# A minibinder against a replication initiation protein

A tyrosine on one of the target's loops was the landmark of this site, touched in the starting model by both a strand and a loop of the binder. The target was a replication initiation protein from Enterobacteriaceae, and the binder had 68 residues. All structures were computed, as was every verdict on whether a mutation helped, harmed or preserved binding; nothing was measured.

Target sequence: MIIQDNNTIEIFKNQLPVKPYCSNNLENGLSIRNKNKALEMLYLQANQPAIQTCLLFDLDENNAFYKFEDVGLPVPTFITKSPESGRCHYGYMLKAGVCKTQHARLKPLKYAAAVEAGIARKLASDRGYAGLITKNPLHEHWSPYWSGADLYEL

Starting binder: NDEDKTYVLLPGAESVDEQKAIIKKYVAKYPDAVLVAADSGEPLTQEEAYKIVEERGPAGRHPVLELN

In silico complex, binder last:
């Protein structure tokens, strides 16, 4: 249990979509549910449709928890891991979200995409991972780690 | 009602050509499903979905299959 992260966890909850995609088994597909229901599920949509609030990465290496240290990246805001394999999702929560609507300014959007690509390259993370769905970092199944790091600036 | 619908998440791929092949495979596997943009639920043709993959656009635009 990570008590020191209560404020950051409340920010995460508040930033979730009103009606996120979520699932307890990706093989059975995704559903759309209200936020409170999605928070009980194994997988959920963390980023709002209009605003990217966190950068998400899928590390499909076994026991990938410490990869950020190995490659010289800052500690993620949260790390979730599969119990058997130790494969991880990394989440970097942003201090200022990036607008993602079709009316969004292209320069900030391209910059955020470049930062994501650079981090993914350093991590050798799954380049096919679109980041719509992530392991729910508030679900105990993933043994989530909340680092207490300040929210990140791009 | 959007709560009655199920969406199929397509597997990721490292290359654009592989991702296009996955889209083609899944559309064929679910012939009654509608390909949609995840962020809006707007229907997509396969060609529109290919352009999203080619652009490597935001996750919210990622194509998913909406089942009946």
């Amino acid at each position: 249990m990570i008590i020191q992260d209560n404020n950051t966890i409340e920010i995460f909850k508040n930033q979730l979509p009103v009606k996120p995609y979520c699932s307890n088994n990706l093989e059975n597909g995704l559903s759309i549910r209200n936020k409170n229901k999605a928070l009980e599920m194994l997988y959920l949509q963390a980023n709002q449709p209009a605003i990217q609030t966190c950068l998400l990465f899928d590390l499909d290496e076994n026991n990938a928890f410490y990869k950020f240290e190995d490659v010289g990246l800052p500690v993620p805001t949260f790390i979730t891991k599969s119990p058997e394999s130790g494969r991880c999702h990394y989440g970097y929560m942003l201090k200022a979200g990036v607008c993602k609507t079709q009316h969004a300014r292209l320069k900030p959007l391209k910059y955020a995409a470049a930062v994501e690509a650079g981090i993914a390259r350093k991590l050798a993370s799954d380049r096919g991972y679109a980041g719509l769905i992530t392991k729910n970092p508030l679900h105990e199944h993933w043994s989530p780690y909340w680092s207490g790091a300040d929210l990140y600036e791009l | 009602n959007d709560e009655d619908k199920t969406y199929v998440l397509l597997p990721g791929a490292e290359s654009v050509d592989e991702q296009k092949a996955i889209i083609k495979k899944y559309v064929a596997k679910y012939p009654d499903a509608v390909l949609v943009a995840a962020d809006s639920g707007e229907p997509l043709t396969q060609e529109e979905a290919y352009k999203i993959v080619e652009e490597r656009g935001p996750a919210g635009r990622h194509p998913v299959l909406e089942l009946n």

That tyrosine was Y21. Binder Y7 lay against it and against target L30 and I32, while binder A38 hydrogen-bonded to it through the backbone and also touched target L132. Nearby, binder D2 and E3 formed salt bridges with target K19. Each mutant was built on the current lead, initially this design, and compared with it.

## The first strand and its flanking loops

The first mutant, K5A with L9I, was predicted to bind far worse. Both binder residues sat in loops, with K5 grazing target L30 and S31, and L9 grazing L30 and L132. The mutant could not be placed reliably on the target, so there were no new contacts to interpret and neither mutation could be singled out.

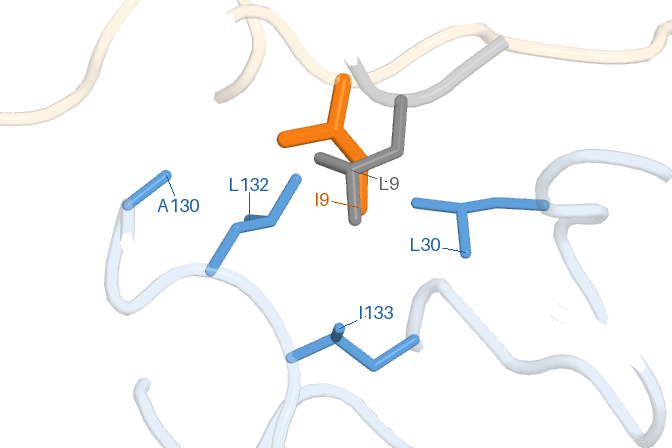
Binder L9I beside target L30, A130, L132 and I133, with the old side chain in gray, the new one in orange and target residues in blue. Here and below, any dashes link polar atoms that lie close in one sampled model; the text follows the consensus of the predictions, so the two can differ.

E3D with D39N underperformed in silico. At binder position 3, the shorter aspartate kept a backbone hydrogen bond to target R33 and touched I32, but lost the salt bridge to K19. Binder N39 rested on target P49, as D39 had, and added a hydrogen bond to its backbone. That new bond was not enough to carry the pair.

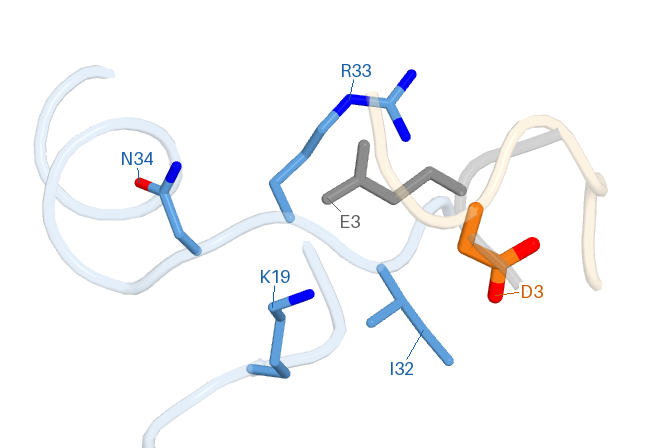
Binder E3D with target K19, I32, R33 and N34.

Combining T6L with L9V gave a much poorer predicted binder. In the binder's first strand, T6 had fitted against target G29, whereas leucine only skimmed N28, L30 and S31. V9 did settle against target L30 and L132, but binder A38 lost its hold on L132. The larger residue may have sat badly beside the glycine, although the mutations were not separated.

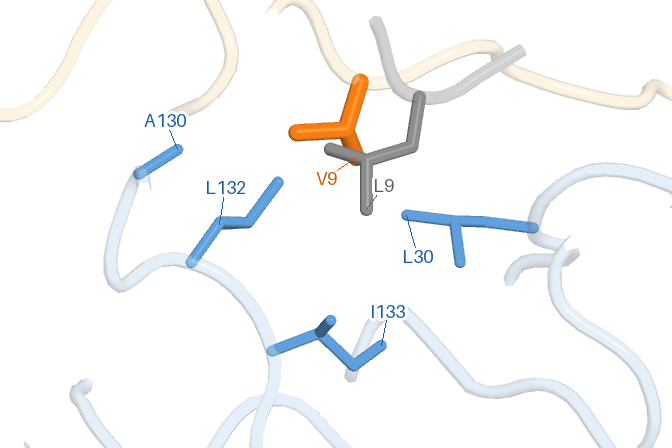
Binder L9V with target L30, A130, L132 and I133.

E3W together with A38K came out far behind in the prediction. The tryptophan spread over target K19, I32, R33 and N34 and kept the backbone bond to R33, but could form no salt bridge. In its loop, binder K38 still touched target L132 but lost both the packing and the hydrogen bond to Y21. Either loss might have mattered.

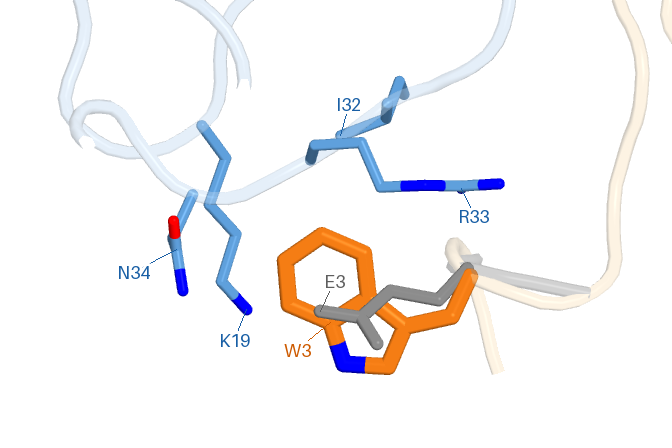
Binder E3W with target K19, I32, R33 and N34.

On its own, E3D was predicted to bind worse. The aspartate made backbone hydrogen bonds with target I32 and R33, yet again lacked the salt bridge to K19. Since the charge was unchanged, the reach of glutamate probably mattered, and this mutation could have accounted for the earlier decline with D39N. The starting design remained the current lead.

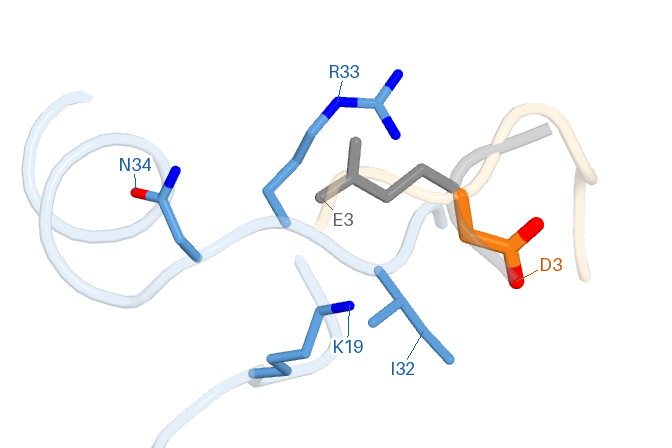
The single binder mutation E3D with target K19, I32, R33 and N34.

## The third strand, second helix and loop facing R127

P63F outperformed the starting design in silico and became the current lead. Neither proline nor phenylalanine at this position in the binder's third strand made lasting contact with the target. Elsewhere, binder L9 gained packing against target A130. The benefit was presumably indirect: proline lacks a backbone amide hydrogen and often suits strands poorly, so replacing it may have helped the binder present its neighboring surface.

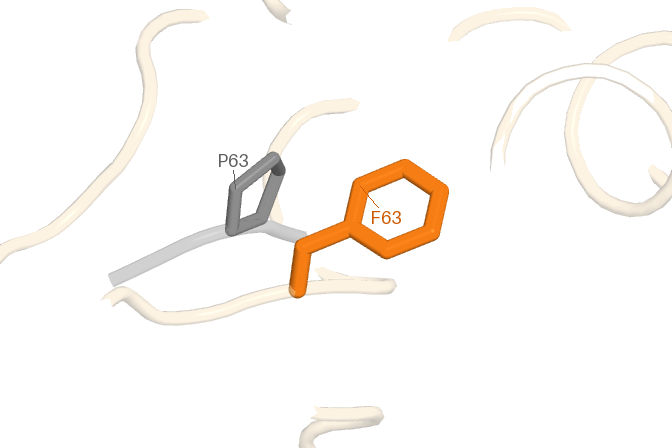
Binder P63F, with no target residue near enough to be drawn.

The mutant carrying L10N and E55Q was a far poorer predicted binder. Leucine and asparagine at binder loop position 10 both only brushed target A130. In the second helix, Q55 lost the faint contact E55 had with target L106 and K110, while binder D2 newly touched target I32. These small shifts did not explain so large a decline.

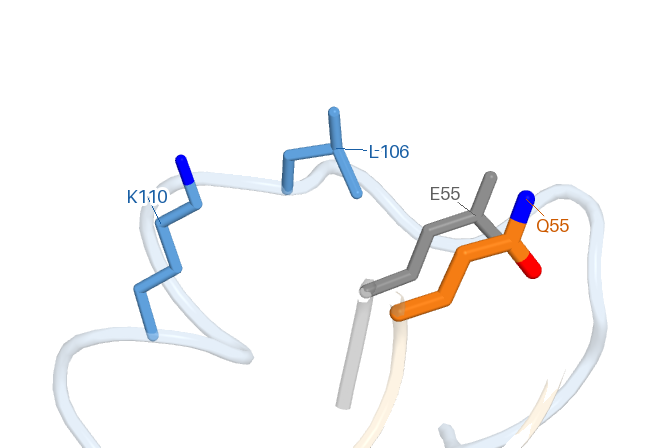
Binder E55Q with target L106 and K110.

With G12L, the design came out behind in the prediction. This binder loop residue kept its backbone hydrogen bond with target G128, and the leucine added packing on A130. Glycine allows backbone angles that other residues resist, so strain in the loop may have outweighed the added contact.

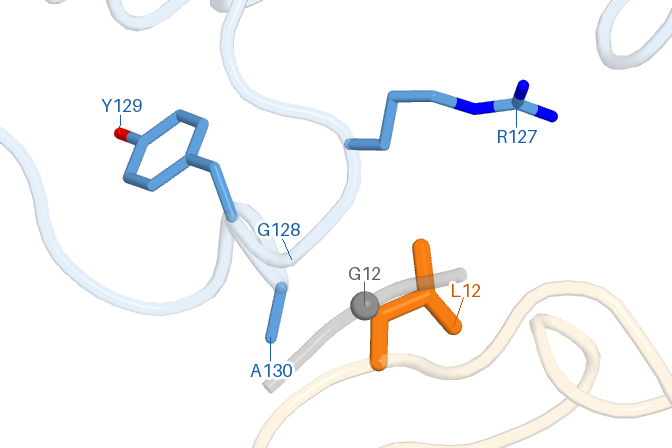
Binder G12L with target R127, G128, Y129 and A130.

E14Q left predicted binding about level. Binder E14, in the same loop, had lain against target R127; glutamine did likewise and added a hydrogen bond to it. A negative charge seemed unnecessary here, and the current lead stayed as it was.

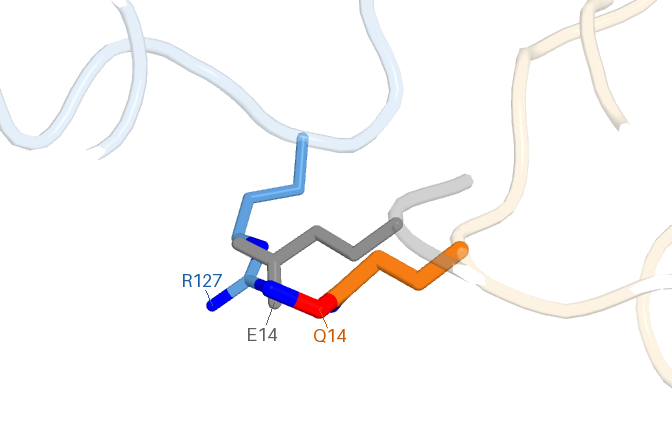
Binder E14Q with target R127.

## The surface around Y21 and L132

A38K, this time alone, underperformed by a wide margin in silico. Binder A38 had nestled against target L132, and the lysine mutant yielded no trustworthy arrangement of the complex. A long, charged side chain probably could not be accommodated between target Y21 and L132, which may also have explained the result with E3W.

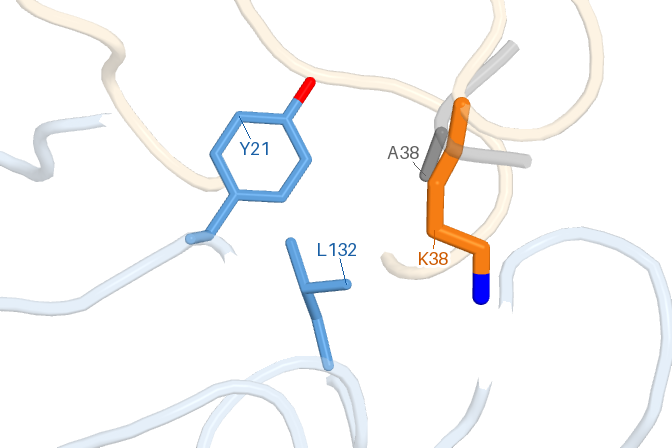
Binder A38K with target Y21 and L132.

A38G was also predicted to bind worse, though less severely than the lysine mutant. Glycine made only glancing contact with target Y21, Q45 and L132, while binder H62 picked up target G131. Alanine appeared to be the right size, offering a methyl group to this nonpolar surface without crowding it.

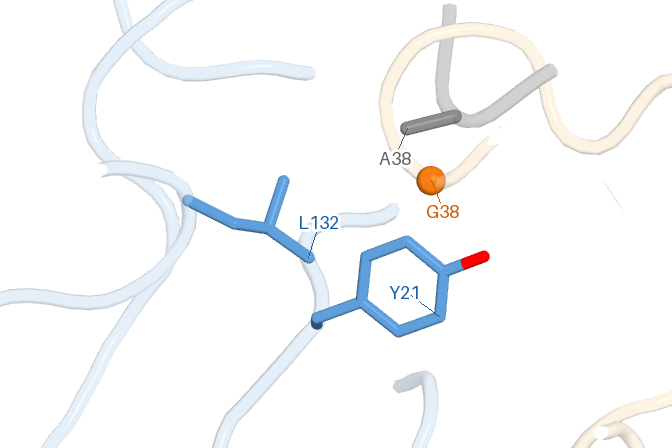
Binder A38G with target Y21 and L132.

L9M with D39N came out ahead in the prediction, and both mutations entered the current lead alongside P63F. Binder M9 lay against target L30, A130, L132 and I133, just as leucine had. N39 stayed on target P49, and binder A38 lost its packing on L132. Flexible, unbranched methionine may have fitted the hydrophobic patch more comfortably, but the contacts did not explain the gain, and neither mutation was tested alone.

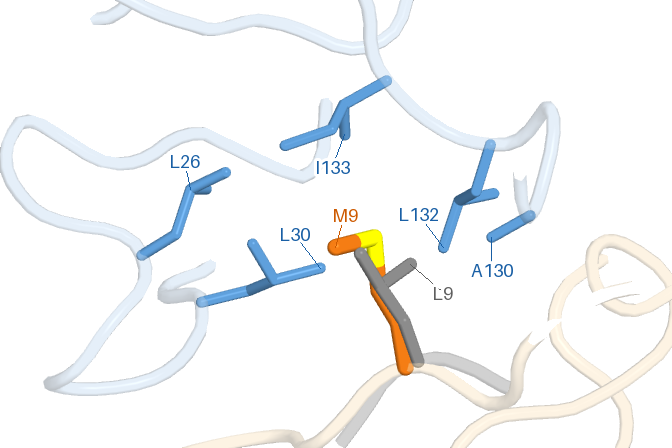
Binder L9M with target L26, L30, A130, L132 and I133.

K5P with M9D made a much poorer predicted binder, for which no dependable complex emerged. Proline restricted the backbone where binder K5 had grazed target L30 and S31. Aspartate put a charge where M9 had met the hydrophobic patch. Burying that charge would be costly, but the proline could have contributed too.

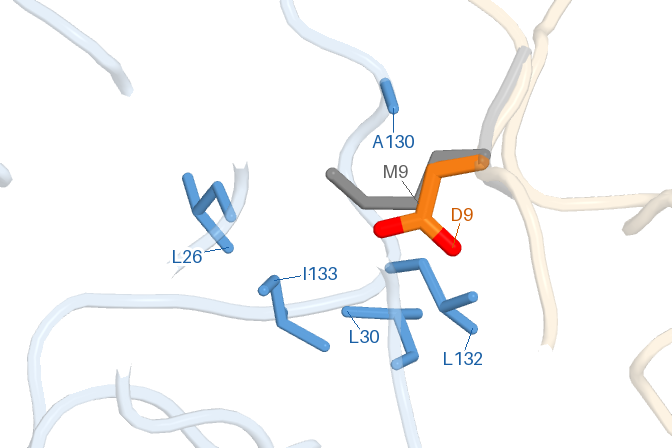
Binder M9D, laid onto the earlier design's pose, with target L26, L30, A130, L132 and I133.

## The contacts at G29 and R127

T6K fell far behind the current lead in the prediction. Lysine formed a hydrogen bond to target S31 but gave up threonine's packing on G29. Leucine had lost the same contact, suggesting that this strand position needed a compact residue to lie close to the target loop.

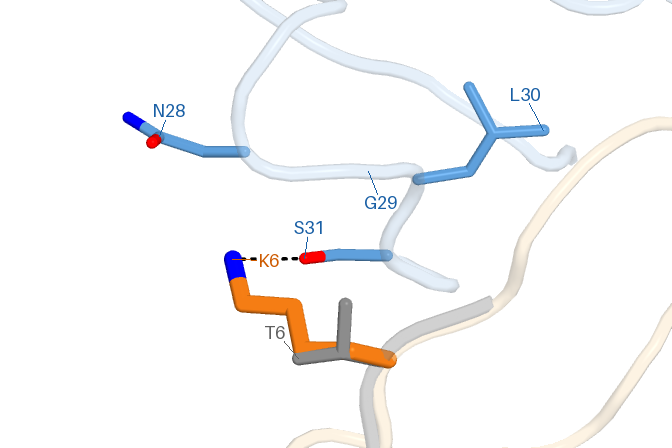
Binder T6K with target N28, G29, L30 and S31.

For A13Q, predicted binding was also far worse. Binder A13 had only just reached target R127, and glutamine made no persistent contact. Farther away, binder M9 lost target L30, and binder A38 lost its hydrogen bond to Y21 while regaining L132. The larger side chain may have disturbed its loop and shifted the wider interface.

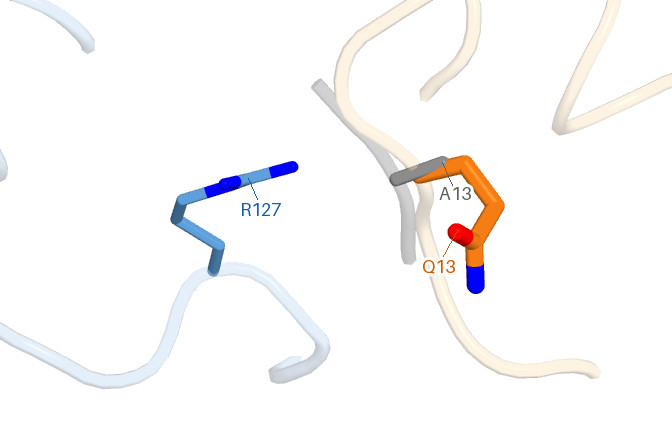
Binder A13Q with target R127.

E14D performed about as well as the current lead in silico and was not kept. Aspartate stayed against target R127 and added a salt bridge. As with glutamine, an extra polar interaction brought no clear benefit, perhaps because it had to compete with water.

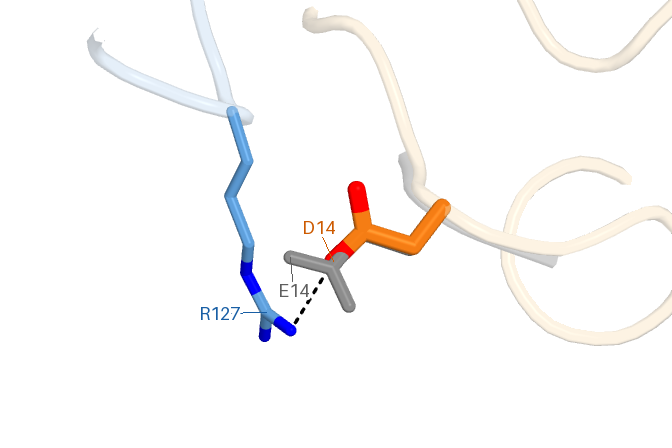
Binder E14D with target R127.

## The interface as a whole

The best design carried L9M, D39N and P63F. It was predicted to bind far better than the start, with a confidently modelled interface.

Final binder: NDEDKTYVMLPGAESVDEQKAIIKKYVAKYPDAVLVAANSGEPLTQEEAYKIVEERGPAGRHFVLELN

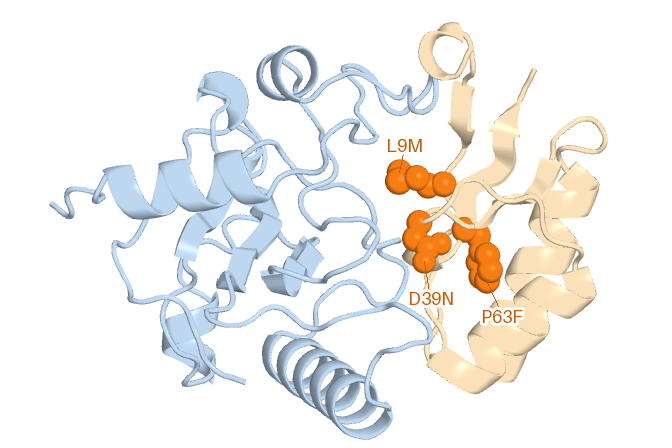
The whole final complex, with the target in pale blue, the binder in pale orange and side chains that differ from the start as orange spheres.

The predictions favored a hydrophobic center framed by backbone hydrogen bonds. Binder Y7 covered target Y21, L30 and I32, binder V64 also met Y21, and binder M9 lay across L30, A130, L132 and I133. Binder E3, Y7, G12 and A38 used their backbones to bond with target R33, L30, G128 and Y21, respectively. Binder R61 formed a salt bridge with target E116 and a backbone bond with A130, and binder R56 bonded to the backbone of target K100. Y7, R56, R61 and V64 were never varied, so their importance rested on contacts alone.

Among the binder positions tested, the predictions favored small residues at close approaches: threonine at 6, glycine at 12, and alanine at 13 and 38. They preferred phenylalanine to proline at 63, and glutamate to aspartate at 3, although the final model no longer showed the K19 salt bridge. Methionine at 9 and asparagine at 39 were supported as a pair, while 14 tolerated glutamate, glutamine or aspartate. The changes to avoid were added bulk at 6, 12, 13 or 38, removal of the methyl group at 38 and, less certainly, a charge in the hydrophobic patch at 9.